The starting design is a 119-residue nanobody that sits against a DUF4440 domain-containing protein from Actinomycetes, meeting it mainly through CDR3, with help from CDR1, CDR2 and the framework. All structures and binding effects described here are model predictions, and experiments might show something different.

Target sequence: MTTDIERLRRSFEQAELNADTGALQTLLADDFRSIGDQGYLLSKAQWIGKFADFAYLSLDSSDVEVCGYEHAAIVRYVQHSRSTWRGQRMAATTRVSQTWVEQAGGWRLAGIQFSTLDPAEVAG

Starting nanobody: QVQLQESGGGLVQAGGSLRLSCAASGTSISRNNMGWYRQAPGKQREWVAGISREGFTSYADFVKGRFTISRDNAKNTVFLQMNSLKPEDTAVYYCNRIPSPYDLEPGPWGKGTQVTVSS

Predicted structure:
């Protein structure tokens, strides 16, 4: 289970890096929601739709922790991202929490939440 | 609510310089990626420069090398130093937060500040 969930986390990360909206449709639960580092709540459709104007340049994840339950898993990690939005470059360092749930057709990402880290905390 | 007040625009001759300021209230800019945008008459608003909360800067190809974005978190203010100005830089300039990868569109726009560059 822990190995399978880490593989799914990596698949999600690769789907985002490649703007693979087909893979994201499969990985995300129908009722998926995200909470961004500024507190905005996005639906599955909104999360996938952002790739029309947005691209990741790199995603570097560290300190990955998988906590397994019978039909759910919580994944936590620190992520450094570099990205573009309509030509402008951005970088962010966040602590991330993912909630995976086991459904009849397999595991799905039900939620993801981002909290911004100060650079000093990340460097420590 | 977030409110943004742009200032520092004016009329300058080509080759001249201006320093734009953006004073924010209703939020701390230290928690936001911030950017400058501009809109010339009859054109869509376009991104000019950005500065992340971590201090990384980026610039549109048409202004790279001439403009410098900076921030003063203690004054809750973002700046745009514009050097070697060209008539093509004539526009209303706006600041706003840059959407993060995890959130959507920028907040409400301020009134902007007019920059006019004569030849």

In CDR3, Arg97 and Asp103 lie against the target's Gln38 and Tyr40, while Ile98, Pro99 and Pro101 cover its Phe54, Tyr56, Trp85, Gln88 and Met90. The nanobody's framework hydrogen-bonds to target Gln88. Each design below makes one replacement in the incumbent, the best design so far, and is compared with it.

What does Y102Q do in CDR3, where Tyr102 rests against the target's Gly36, Asp37, Thr94 and Phe114 and hydrogen-bonds to its Ser81?

The replacement is predicted to stabilize the complex, and this design becomes the incumbent. Gln102 keeps only the contact with Phe114, but in CDR2, Glu54 now meets target Ala91 and the Phe56 backbone bonds to target Gln88. The local losses do not explain the gain; perhaps a slimmer, flexible side chain lets the nanobody settle better elsewhere.

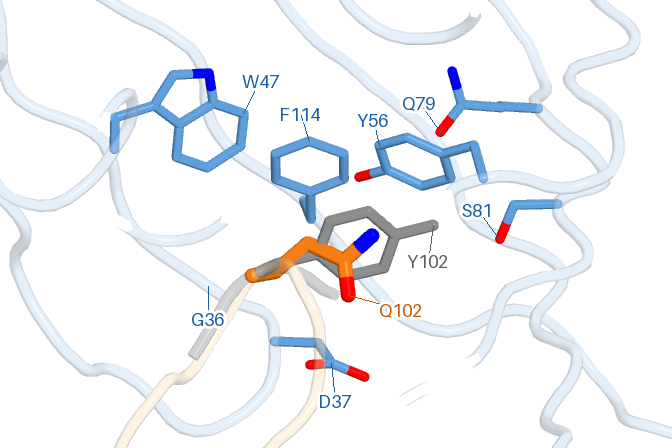
Y102Q, with the old side chain gray, the new one orange, and target residues including Gly36, Asp37, Ser81 and Phe114 blue. Throughout, dashed lines are the polar contacts of just the one model drawn; the text counts only contacts that most of the models share.

Arg53 in CDR2 now only grazes the target's Ala91 and Ala92. How does R53P fare?

It ranks lower, so Arg53 stays. Pro53 lies against target Pro119, and although binder Asn33 gains a bond to the target's Ala91 backbone, the contacts just acquired by Glu54 and Phe56 disappear. Proline restricts the backbone and may bend CDR2 into a less suitable shape.

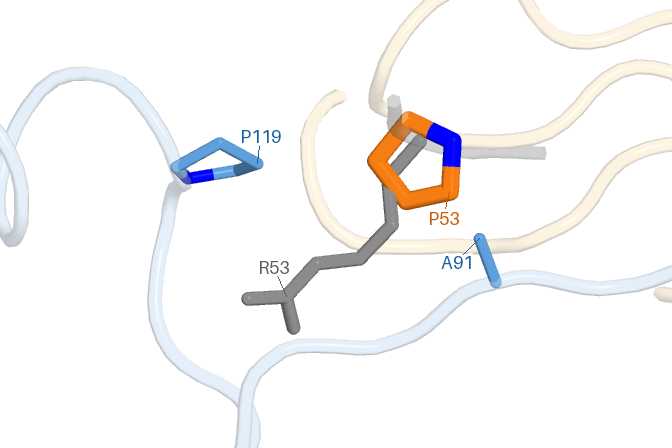
R53P beside the target's Ala91 and Pro119.

What follows from S52G, which removes a CDR2 side chain that touches the target's Met90?

The calculation strongly disfavors it, and the incumbent stands. No reliable pose emerges, so there are no new contacts to read. Glycine may both give up the contact with Met90 and leave the loop too flexible.

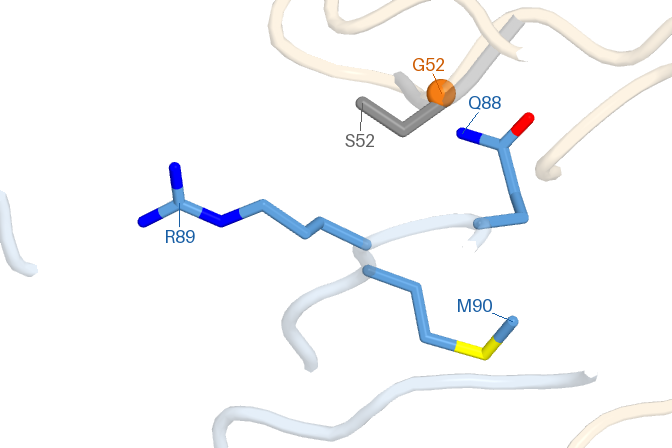
S52G with the target's Gln88, Arg89 and Met90.

Ser58 of CDR2 sits against the target's Gln88. What happens when S58R puts a long, charged side chain there?

The replacement is predicted to destabilize the complex and is dropped. The nanobody shifts, with Arg58 reaching target Glu121 and CDR1 bonding to target Gln38, while contacts with the target's Trp85, Gln88 and Ala91 are lost. Arginine is probably too large for the space beside Gln88.

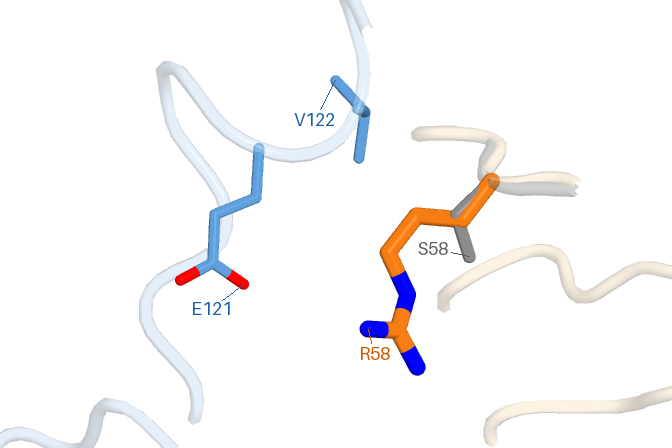
S58R near the target's Glu121 and Val122.

How does R53Y compare, placing an aromatic ring where Arg53 of CDR2 brushes the target's Ala91 and Ala92?

This design ranks higher and takes over as incumbent. Tyr53 lies against both alanines and hydrogen-bonds to target Thr93. Nearby, binder Glu54 forms a salt bridge with target Arg82 and binder Asn33 bonds to the Ala91 backbone, though the nanobody's Phe56 and Pro101 lose backbone hydrogen bonds. A flat ring with a polar tip seems to cover this strand better than arginine or proline.

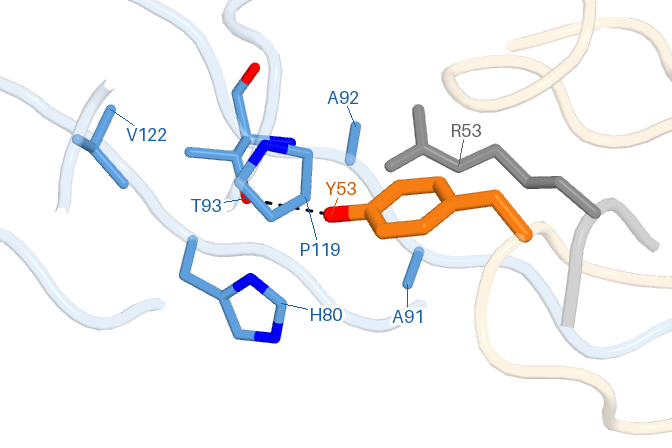
R53Y with target residues including Ala91, Ala92 and Thr93.

What comes of S58A, which takes the hydroxyl off the CDR2 serine resting on the target's Gln88?

It is predicted to be advantageous and is carried forward. Ala58 still touches Gln88, and the binder's Phe56 backbone regains its bond to that residue, while binder Tyr53 slips off target Ala92. Taken with the arginine result, this suggests that the position suits a small side chain and has no need of a hydroxyl.

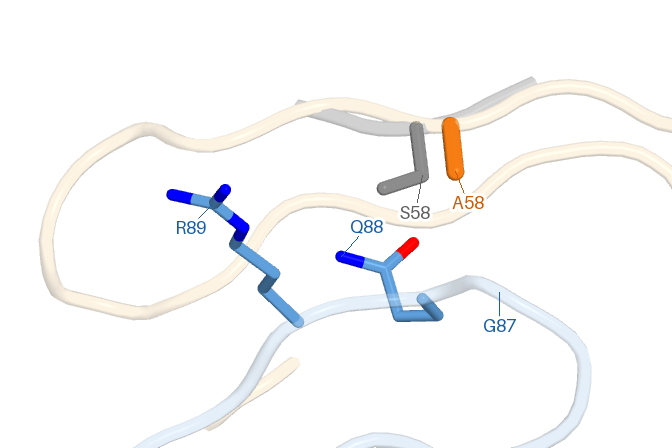
S58A beside the target's Gly87, Gln88 and Arg89.

Glu105 in CDR3 makes only glancing contact with the target's Tyr40. What is the effect of E105D, which keeps the charge on a shorter side chain?

The design is disfavored by the calculation, and Glu105 remains. Asp105 makes fuller contact with Tyr40, but the backbone of binder Pro106 loses its hydrogen bond to that tyrosine, and binder Asn33 loses its bond to target Ala91. The closer packing may come at the cost of better-placed hydrogen bonds.

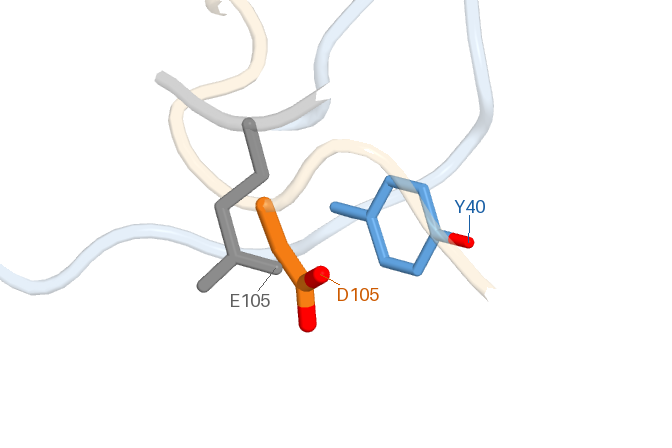
E105D next to the target's Tyr40.

Pro99 of CDR3 nestles against the target's Phe54 and Trp85. How does the complex respond to P99E?

The replacement is predicted to be severely damaging and is discarded. The nanobody cannot be placed with confidence. A likely reason is that proline's compact ring both fits the aromatic surface and shapes the loop, whereas flexible, charged glutamate does neither.

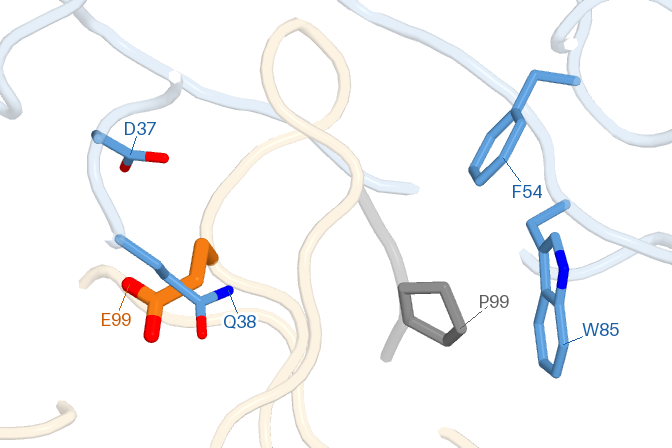
P99E among the target's Asp37, Gln38, Phe54 and Trp85.

What does E54T do in CDR2, where Glu54 pairs with the target's Arg82 and touches its Ala91?

The design ranks far lower, leaving the incumbent in place. Thr54 merely skims target Pro119 in a shifted pose. CDR1 picks up bonds to target Gln38, but its Asn33 lets go of the target's Met90 and Ala91. Short, neutral threonine cannot form the salt bridge, which probably helps hold CDR2 in register.

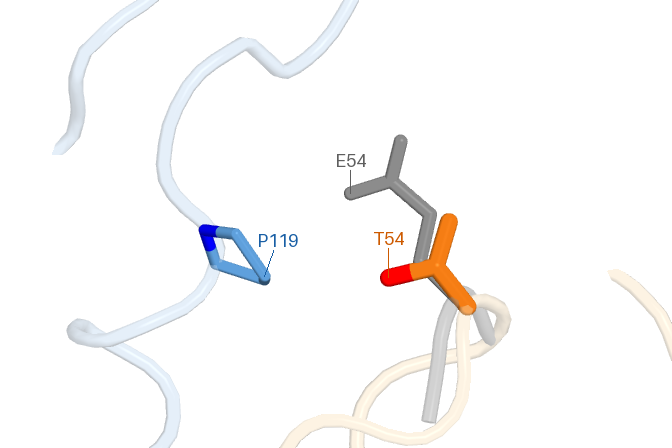
E54T with the target's Pro119.

Arg97, at the start of CDR3, leans on the target's Gln38. Where does R97I rank?

It ranks much lower and is not kept. With no dependable pose, the cause is uncertain. Branched, nonpolar isoleucine lacks arginine's reach and may be a poor partner for the polar glutamine.

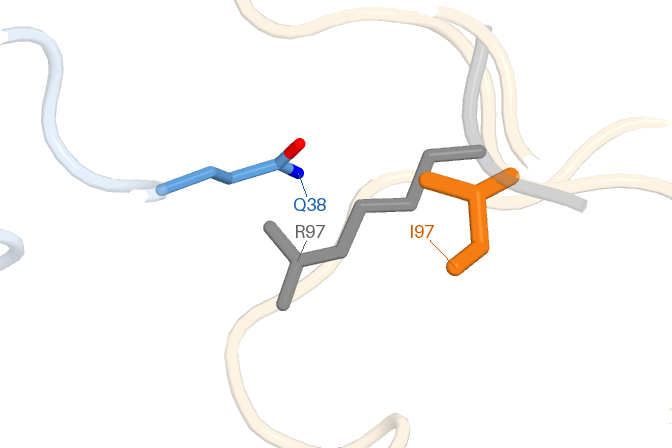
R97I beside the target's Gln38.

What happens with P99Y, which offers an aromatic side chain where Pro99 of CDR3 meets the target's Phe54 and Trp85?

It is predicted to destabilize the complex greatly, so the incumbent is unchanged. No convincing arrangement is found. Aromatic rings often pack well together, but tyrosine may be too bulky here, and it removes proline's constraint on the backbone.

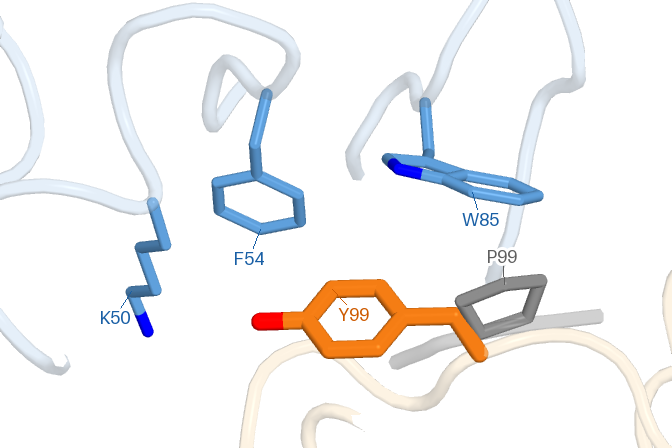
P99Y with the target's Lys50, Phe54 and Trp85.

And P99V, which swaps the same proline, lying on the target's Phe54 and Trp85, for a nonpolar residue of similar size?

This too is strongly disfavored by the calculation and set aside, again without a trustworthy pose. Since charged, aromatic and small nonpolar replacements all fare badly, proline's particular ring and backbone geometry are probably what matter.

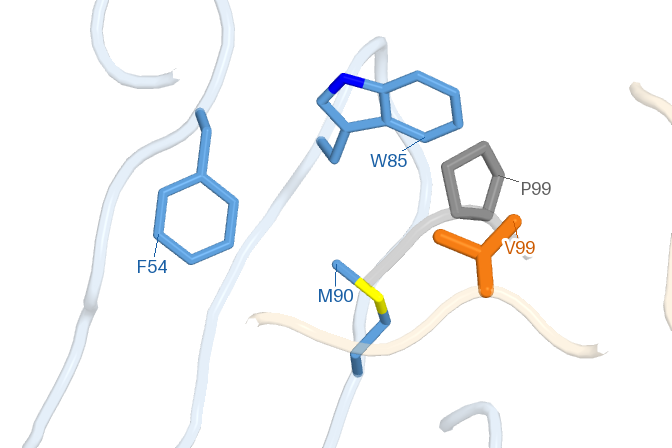
P99V near the target's Phe54, Trp85 and Met90.

Ile98 in CDR3 touches the target's Trp85, Gln88 and Met90. What is the result of I98D?

The replacement is predicted to be highly damaging, and Ile98 stays. The calculation settles on no clear binding mode. Aspartate would probably have to shed water to enter this largely nonpolar patch, with no positive partner among those residues.

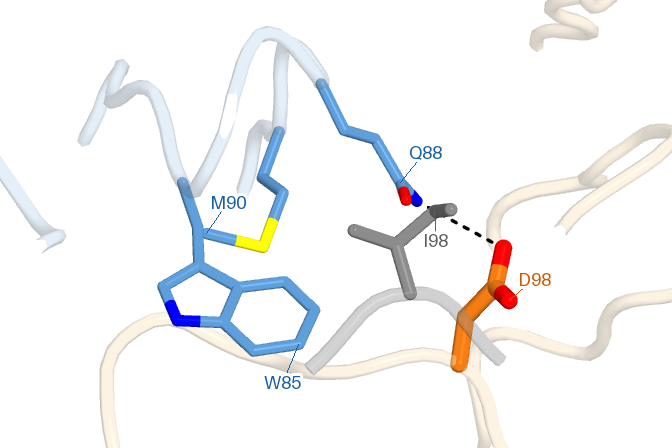
I98D with the target's Trp85, Gln88 and Met90.

In CDR1, Asn33 contacts the target's Met90 and hydrogen-bonds to its Ala91 backbone. How does N33F turn out?

The design ranks far below the incumbent and is dropped. Its placement is too uncertain to show new contacts. Phenylalanine cannot make the side-chain hydrogen bond, and its ring may crowd the target's strand.

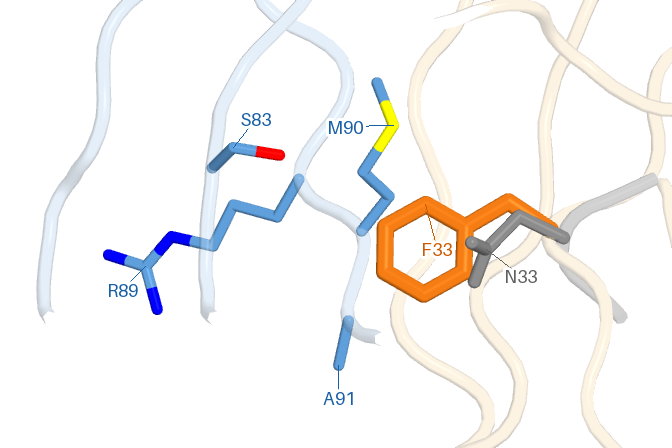
N33F beside the target's Ser83, Arg89, Met90 and Ala91.

What about I98L, which moves the branch point of the CDR3 side chain lying against the target's Trp85, Gln88 and Met90?

It is favored by the calculation and joins the incumbent. Leu98 keeps Gln88 and Met90 but leaves Trp85. Elsewhere, framework Trp47 reaches target Arg86, binder Tyr53 returns to target Ala92, and the binder's Ala58 backbone bonds to Gln88. Unlike aspartate, leucine preserves the nonpolar character, and its shape may let neighboring parts of the nanobody sit closer.

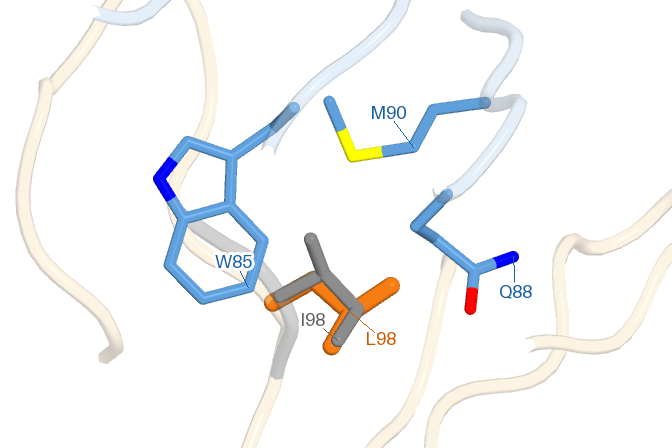
I98L among the target's Trp85, Gln88 and Met90.

The best design overall carries Y102Q, R53Y, S58A and I98L. It ranks far higher than the starting nanobody, and its interface is predicted with confidence.

Final nanobody: QVQLQESGGGLVQAGGSLRLSCAASGTSISRNNMGWYRQAPGKQREWVAGISYEGFTAYADFVKGRFTISRDNAKNTVFLQMNSLKPEDTAVYYCNRLPSPQDLEPGPWGKGTQVTVSS

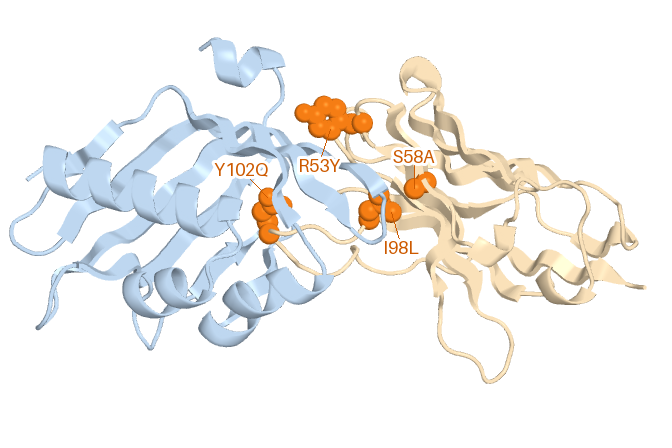
The whole final complex, with the target pale blue, the nanobody pale orange, and side chains that differ from the start as orange spheres.

Against this target, the predictions favor a binder that follows the loop and strand from Trp85 to Thr93 closely. On the nanobody, that means an aromatic ring with a hydrogen-bonding tip at 53, glutamate at 54 to pair with target Arg82, a small side chain such as alanine at 58, and the compact polar Asn33 and Ser52 beside target Met90.

In CDR3, they favor arginine at 97, a nonpolar residue at 98 with leucine ahead of isoleucine, proline at 99 against the target's Phe54 and Trp85, glutamine over tyrosine at 102, and glutamate over aspartate at 105. Binder Pro101 covers the target's Lys50, Phe54 and Tyr56, and binder Asp103 bonds to the target's backbone at Asp37, Gln38 and Tyr40, though no replacement tests either position.

The predictions argue against replacing the binder's Pro99, putting a negative charge at 98, adding bulk at 33 or 58, trading the charged residues at 54 and 97 for short branched ones, and introducing glycine at 52 or proline at 53.